# Reading a minibinder interface on a CBS domain protein

The target is a CBS domain-containing protein from an unclassified Polynucleobacter, and the sequence shown may be just one domain of it.

Target sequence: MSTVQECLDQKPKRIISVSSTDSVFKALELMKSNRVRAILVIDEEQLVGIVSQGDCAIRAYLRGLNINTTPVTDIMTKEPLTVKPSDSMDHCMAIISSRGIRHIPVVDRNQVIGIVSVGDVVKETMSQLSQNASFLETFIKGHSG

The binder is an 81-residue helical miniprotein.

Starting binder sequence: SPSIEGLSLETQAFILQKLRAIIKAFRNGDLEEAERHVREAFRRLKGDPAALRFFIFQFKFIALEFDRSDFYPDVMRRLLQ

Co-folded model of the target and the binder:
């Protein structure tokens, strides 16, 4: 199983974020334009939260809040659980499963450097299984001669 | 977390085939097809608890990725009846 750093190395290196005072609408626009389902909330280079598409729907829209004027700090997950670049993707799987979350910020020395998502975990597992299936095919063919 | 270690390569290849089929079914919006593959996996893996746990764990993540998190409890409920 790959490390978190190896997972991040296969992704765009830009950090997509809003400040805590940015609107829910701005967060949704960034989610749309970048095709992501969660956005980091960063104030003065410090990770202060994470806001998901689901948070916007459940905690803003269904509460009748005006998404154009509601700041993300009102609905975001504060002090989110994080992982380190040296952590394994298996560790990320365990967190996602046990906490029922979809996105985990990656922090190195107090600096946010990326996100691991459920999609990243699925991709990692499918890659591992595909590699093992290819090995089995090669082994069988090597013995048939 | 359920582990891939200790599963035979043949079992892993079967699980891969089923997970791919479920992903394809979700992409097509064909939930009946997805459930058929889950049922086939349960039948085949029934005598291998470690393999079944691994399959179920991965199926849960796939359902979550495709915004089908309600599908997982529904299928599990039907399989346990």
């Amino acid at each position: 199983m790959s490390t978190v750093q190896e997972c991040l190395d296969q992704k765009p290196k830009r950090i997509i974020s809003v400040s805590s005072t940015d609107s829910v609408f701005k967060a949704l626009e960034l989610m749309k334009s970048n095709r992501v389902r969660a956005i980091l909330v960063i104030d003065e280079e410090q990770l202060v939260g994470i806001v998901s598409q689901g948070d916007c729907a459940i905690r803003a829209y269904l509460r009748g809040l005006n998404i154009n004027t509601t700041p993300v700090t009102d609905i975001m997950t504060k002090e989110p659980l994080t992982v380190k670049p040296s952590d394994s993707m298996d560790h990320c799987m365990a967190i996602i499963s046990s906490r029922g979350i979809r996105h985990i910020p990656v922090v190195d020395r107090n600096q946010v450097i990326g996100i691991v998502s459920v999609g990243d975990v699925v991709k990692e597992t499918m890659s591992q299984l595909s590699q093992n299936a290819s090995f089995l095919e090669t082994f069988i063919k090597g013995h048939s001669g | 977390s359920p582990s891939i270690e200790g599963l035979s390569l043949e079992t892993q290849a079967f699980i891969l085939q089923k997970l791919r089929a479920i992903i394809k079914a979700f992409r097509n919006g064909d939930l009946e097809e997805a459930e058929r593959h889950v049922r086939e996996a349960f039948r085949r893996l029934k005598g291998d608890p470690a393999a079944l746990r691994f399959f179920i764990f991965q199926f849960k993540f796939i359902a979550l990725e495709f915004d089908r998190s309600d599908f997982y409890p529904d299928v599990m409920r039907r399989l346990l009846q």

The site on the target is mostly helical, taking in a short stretch from M93 to S97 and a longer one from V118 to L136. Loop residues R37, G100, I101 and R102 complete it. The binder meets this surface mainly with helices 1 and 3.

All structures and changes in binding described here are predictions, and none is measured. Each design makes one mutation in the parent, meaning the best design up to that point, and is compared with it.

## Along helices 3 and 1

Binder I62, in helix 3, rests against target V122. What is the predicted net effect on binding of I62V?

Result: A net gain. Valine keeps the contact with V122, and it is still hydrophobic and beta-branched, only one carbon smaller. It may fit the space more comfortably, though the unchanged contact does not explain the gain. I62V is carried forward in the new parent.

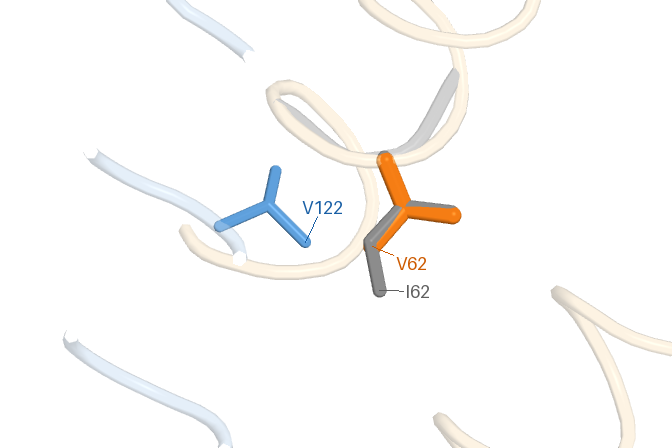
Binder mutation I62V beside target V122, with the old side chain in gray, the new one in orange and the target in blue. Each close-up shows one of several predicted models, with close polar atoms joined by dashes; the text counts only contacts that most of the models share.

Binder E65, in helix 3, lies against target G119 and hydrogen bonds to its backbone, while its own backbone bonds to target R37. What is the expected affinity change for E65H?

Result: A large predicted decrease. Histidine keeps the backbone bond to R37 and still touches G119, but the hydrogen bond to G119 is gone. A carboxylate is well suited to accepting a bond from a backbone amide near an arginine, and a bulky, mostly neutral ring is probably a poor substitute.

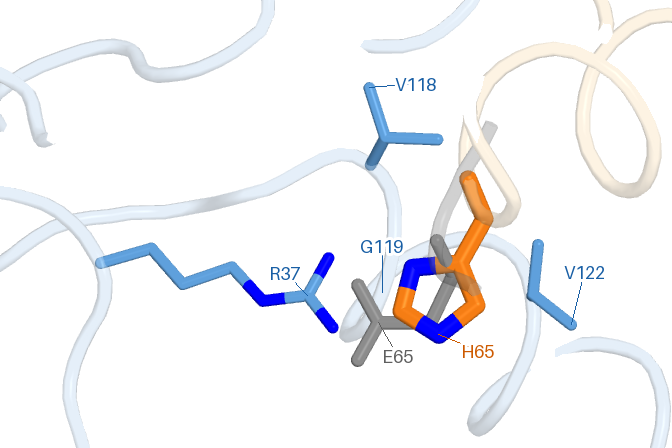
Binder mutation E65H with target R37, V118, G119 and V122.

Binder F61, in helix 3, sits among target M93, I96, V118 and V121. Does F61T reduce predicted binding?

Result: Yes, sharply. The variant has no reliable modelled placement on the target, so its contacts cannot be described. The phenyl ring bridges hydrophobic residues from both helical stretches of the site, and a small, polar threonine presumably leaves that space unfilled.

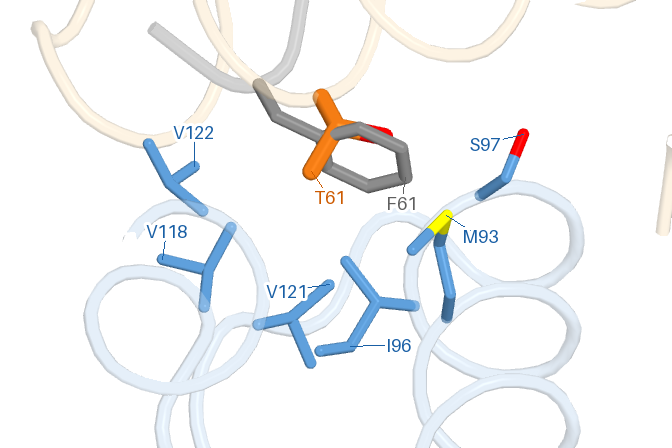
Binder mutation F61T with target M93, I96, S97, V118, V121 and V122.

Binder L16, in helix 1, touches target M126, L129 and S130. Judge the L16V variant: does predicted binding drop?

Result: Yes, it drops steeply, and the binding geometry becomes uncertain. Valine is also hydrophobic, but it is shorter and less favorable in a helix, so it may fail to reach M126 and L129. Losing one carbon helps at position 62, yet that lesson does not transfer here.

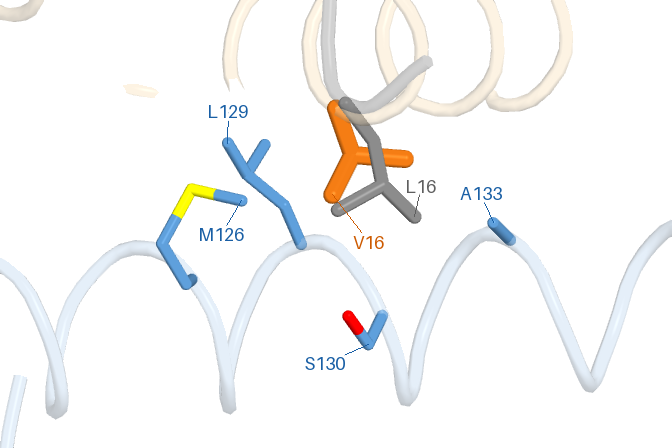
Binder mutation L16V with target M126, L129, S130 and A133.

Binder Q58, in helix 3, lies against target T125 and hydrogen bonds to it. Going by the prediction, would you keep Q58L or drop it?

Result: Drop it; modelled binding suffers. Leucine still touches T125 but cannot make the hydrogen bond. Elsewhere, binder R20 and I23 lose contact with target M126, and binder F57 with target S97. Glutamine's long, polar side chain may help seat the binder as a whole.

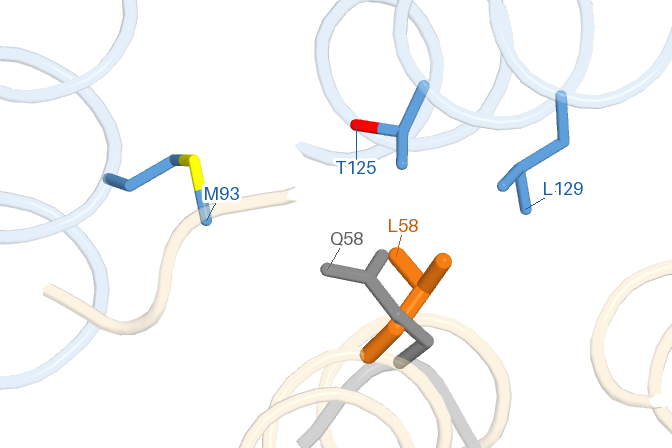
Binder mutation Q58L with target M93, T125 and L129.

Binder L64, in helix 3, nestles against target R102 and V118. What is the computed net effect on binding of L64E?

Result: A large net loss, with no dependable bound arrangement. A glutamate near R102 might seem to offer a salt bridge, but this position also faces the nonpolar V118. The likely cost is burying a charge where a hydrophobic side chain fits.

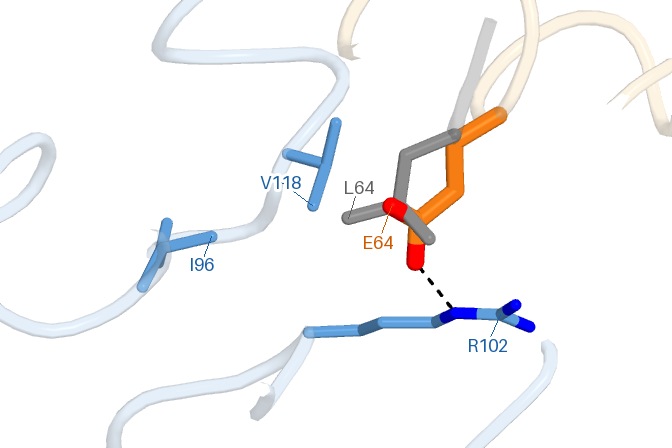
Binder mutation L64E with target I96, R102 and V118.

The parent still has E65 in helix 3, with its hydrogen bonds to target R37 and the G119 backbone. What is the expected affinity change for E65A?

Result: A predicted decrease, though milder than with histidine. Alanine keeps the backbone bond to R37 and touches V118, but loses both its bond and its contact with G119. Both replacements give up the G119 bond, which suggests that the carboxylate matters. Histidine may pay an extra price for its bulk.

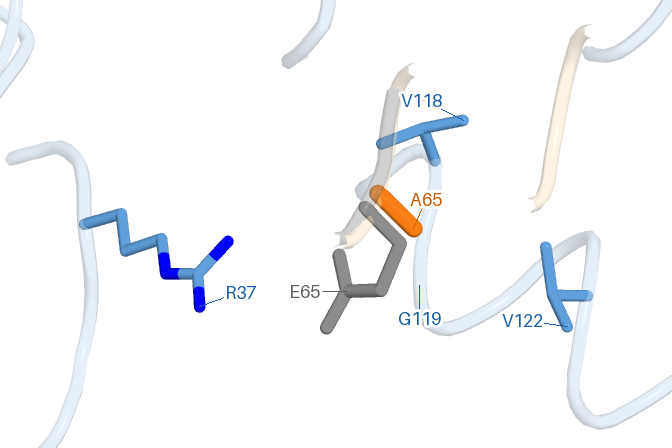
Binder mutation E65A with target R37, V118, G119 and V122.

## The binder's N-terminal end

Binder L9, in helix 1, meets target N132, F135 and L136. Does L9F reduce predicted binding?

Result: Yes, by a wide margin. Phenylalanine touches the same target residues, but over in helix 3, binder F61 loses contact with target V118. The larger, stiffer ring may nudge the binder out of position, although the contacts alone hardly account for so large a loss.

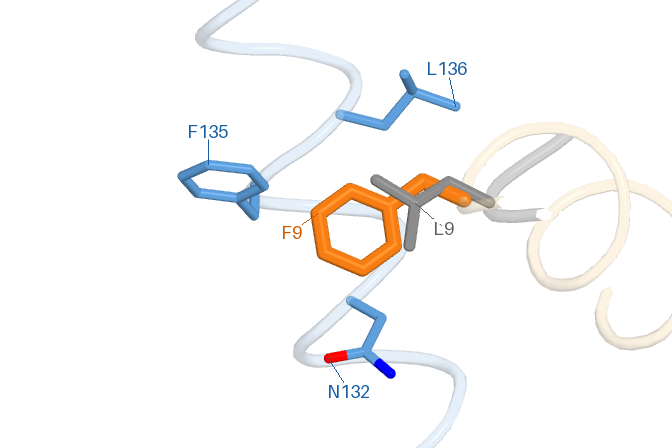
Binder mutation L9F with target N132, F135 and L136.

Binder I4, in the loop before helix 1, leans on target Q128 and L129. Judge the I4A variant: does modelled binding drop?

Result: Yes, it drops. Alanine loses Q128 and only grazes L129. A methyl group is probably too short to cover this patch, which suggests that even a loop residue near the chain's end contributes useful packing.

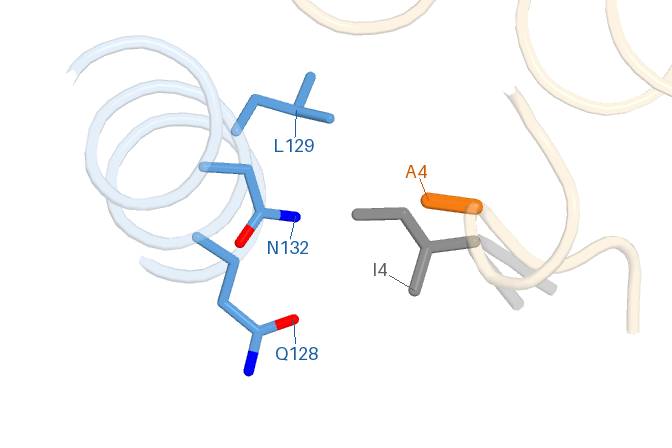
Binder mutation I4A with target Q128, L129 and N132.

Binder Q12, in helix 1, contacts target L129 and N132 and hydrogen bonds to N132. On its predicted binding, would you keep Q12F or drop it?

Result: Drop it; predicted binding suffers badly, and no trustworthy complex emerges. Glutamine can lay its carbon chain against L129 while its amide pairs with N132. Phenylalanine cannot make that bond and may also be too wide for the space.

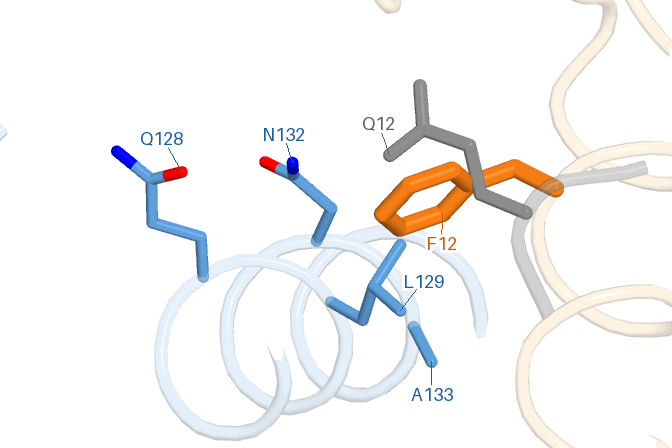
Binder mutation Q12F with target Q128, L129, N132 and A133.

## The face of helix 3

Binder L64 still lies against target R102 and V118. What is the predicted net effect on binding of L64K?

Result: A large net loss, and again the binder's placement is uncertain. Lysine would bring a positive charge close to R102. Since glutamate also fares badly, the simplest inference is that this spot disfavors charge of either sign.

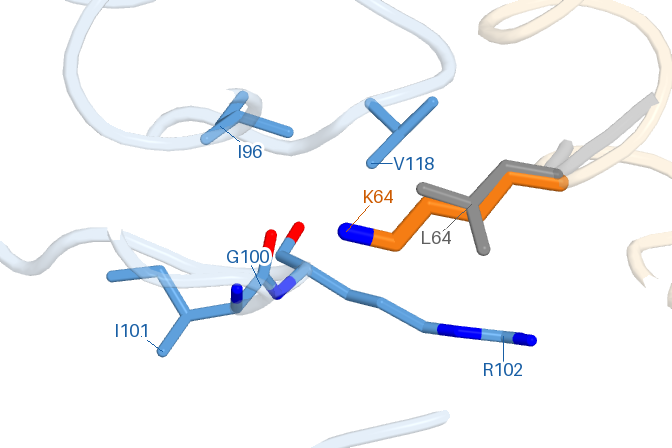
Binder mutation L64K, laid onto the parent's pose, with target I96, G100, I101, R102 and V118.

The next design also starts from binder L64 and its contacts with target R102 and V118. What is the expected affinity change for L64M?

Result: A predicted increase. Methionine keeps V118 and trades the packing against R102 for contact with I96. Binder K60 also gains a hydrogen bond to the backbone of target S97. Uncharged like leucine but longer and more flexible, methionine probably reaches further into the hydrophobic patch. L64M joins I62V in the parent.

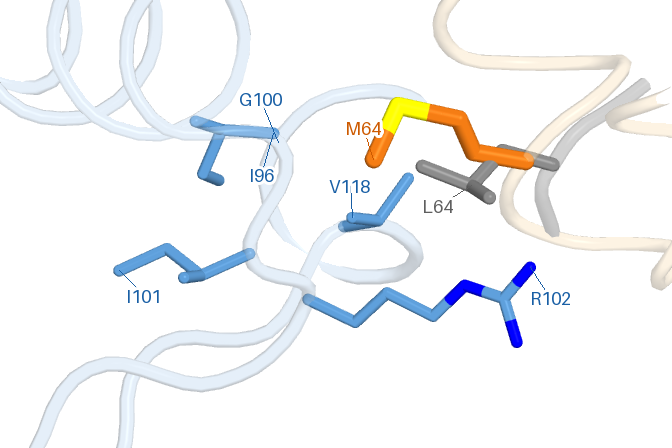
Binder mutation L64M with target I96, G100, I101, R102 and V118.

In this parent, binder Q58 still touches and hydrogen bonds to target T125. Does Q58N reduce computed binding?

Result: Yes, it reduces it. Asparagine keeps both the contact and the bond with T125, but binder K60 loses its bond to the target S97 backbone. The shorter side chain may make the helix shift to reach T125. Taken with Q58L, this suggests that position 58 needs both glutamine's polarity and its length.

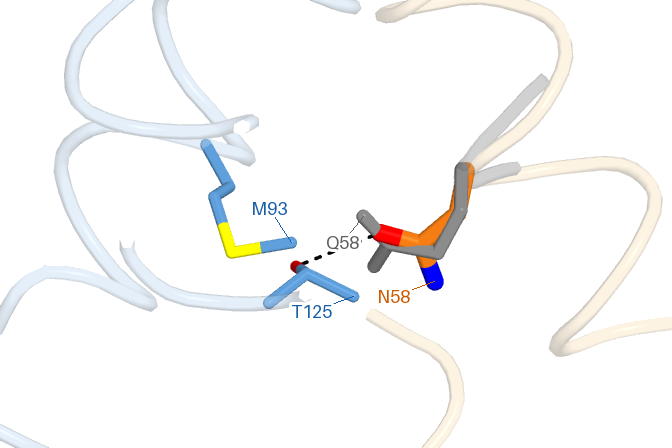
Binder mutation Q58N with target M93 and T125.

Binder F54, in helix 3, rests against target L129. Judge the F54Y variant: does predicted binding drop?

Result: No, it climbs. Tyrosine only brushes T125 and L129, and binder I4 loses its contact with L129, so the contacts do not explain the gain. A hydroxyl could suit a partly exposed position, but that is conjecture. F54Y is carried forward with I62V and L64M.

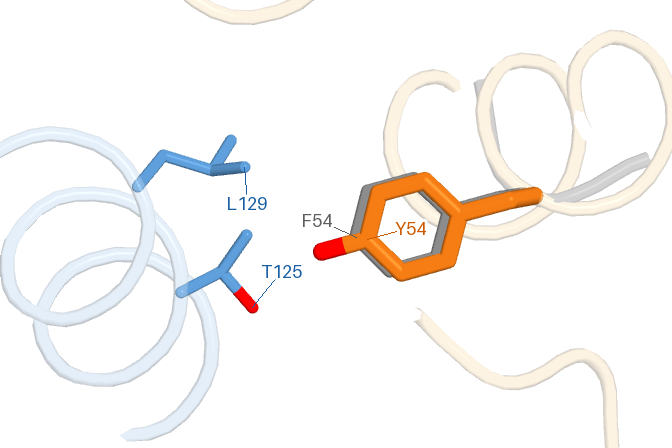
Binder mutation F54Y with target T125 and L129.

Binder F57, in helix 3, covers target M93 and S97. Given what is predicted, would you keep F57R or drop it?

Result: Drop it; modelled binding suffers greatly. Arginine makes no lasting contact with the target, and binder K60 loses its bond to the S97 backbone. The flat, nonpolar ring probably shields M93 in a way that a flexible, charged side chain does not.

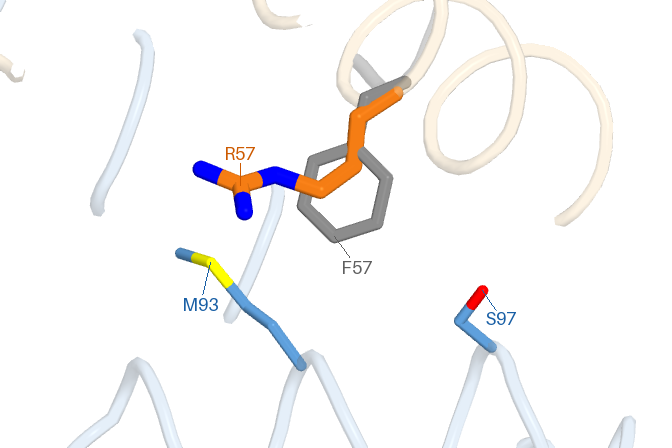
Binder mutation F57R with target M93 and S97.

## Helices 4 and 1

Binder P73, in helix 4, has no persistent contact with the target. What is the predicted net effect on binding of P73R?

Result: Essentially no net effect. Arginine makes no stable contact either, so the position is probably too far from the site for its chemistry to matter much. The parent keeps P73.

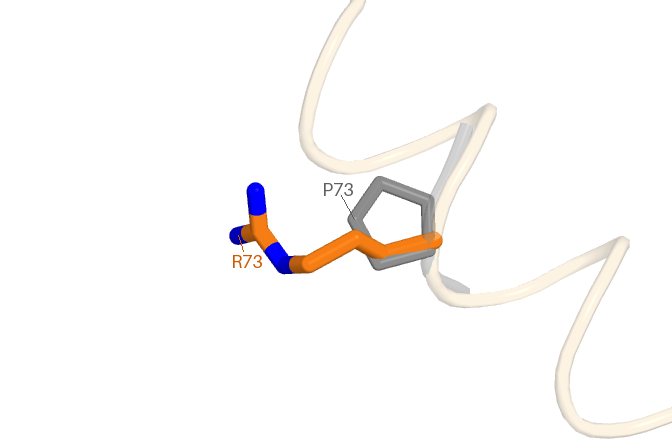
Binder mutation P73R, with no target residue close enough to be drawn.

Binder R20, in helix 1, lies along target M126 and hydrogen bonds to target S130. What is the expected affinity change for R20K?

Result: A predicted decrease. Lysine keeps the positive charge and the contact with M126 but loses the bond to S130. The reach and bonding geometry of arginine's guanidinium group therefore seem to matter beyond its charge.

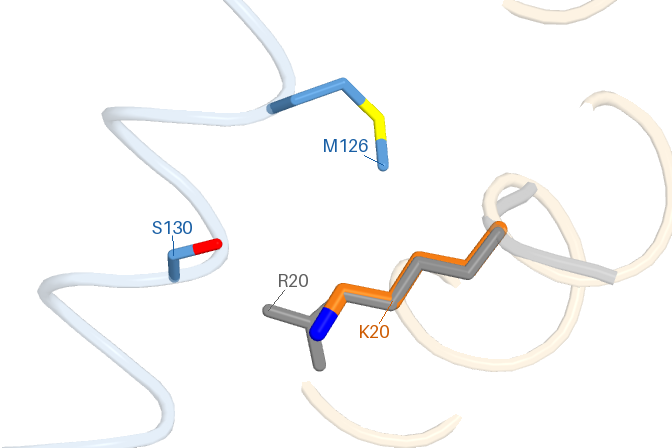
Binder mutation R20K with target M126 and S130.

## The assembled interface

The best design overall combines F54Y, I62V and L64M. It is predicted to bind far better than the starting design, and its interface is modelled with confidence.

Final binder sequence: SPSIEGLSLETQAFILQKLRAIIKAFRNGDLEEAERHVREAFRRLKGDPAALRYFIFQFKFVAMEFDRSDFYPDVMRRLLQ

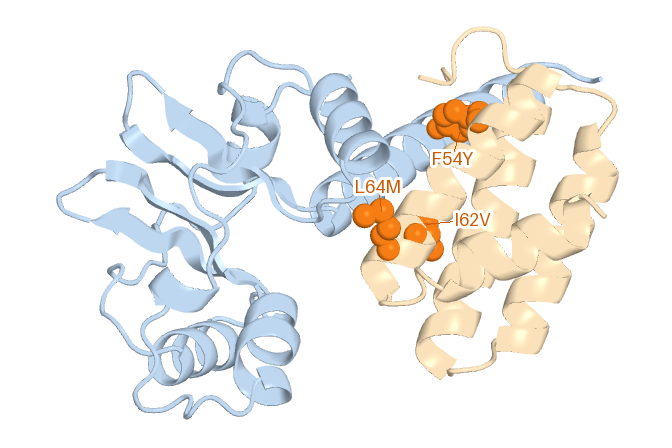
The whole final complex, with the target in pale blue, the binder in pale orange and the side chains changed by F54Y, I62V and L64M as orange spheres.

## What this target wants from a binder

The predictions favor a well-fitted hydrophobic face on helix 3. Binder F57 covers target M93 and S97, while F61 reaches M93, I96, S97 and V121, and both seem to need a large nonpolar side chain. Position 64 does best with flexible, uncharged methionine against target I96 and V118. Valine is preferred to isoleucine at 62, and tyrosine to phenylalanine at 54, for less certain reasons.

Along target M126 to L136, the predictions favor aliphatic side chains of the right size, namely leucine at binder positions 9 and 16 and isoleucine at 4. Binder L19 and I23 also contact target M126, though neither is varied here.

The favored polar residues have specific partners. Binder Q12 pairs with target N132, R20 with S130, Q58 with T125, and E65 with R37 and the G119 backbone. In the final model, binder K60 also bonds to target S97, and binder D67 forms salt bridges with target R37 and R102, though these positions are likewise untested.

The predictions argue against charge at binder position 64, arginine at 57, smaller side chains at 4, 16 and 61, and phenylalanine at 9 or 12. They also discourage giving up the glutamate at 65, and they count against even the conservative Q58N and R20K, probably because the polar partners on this target call for the right reach as well as the right chemistry.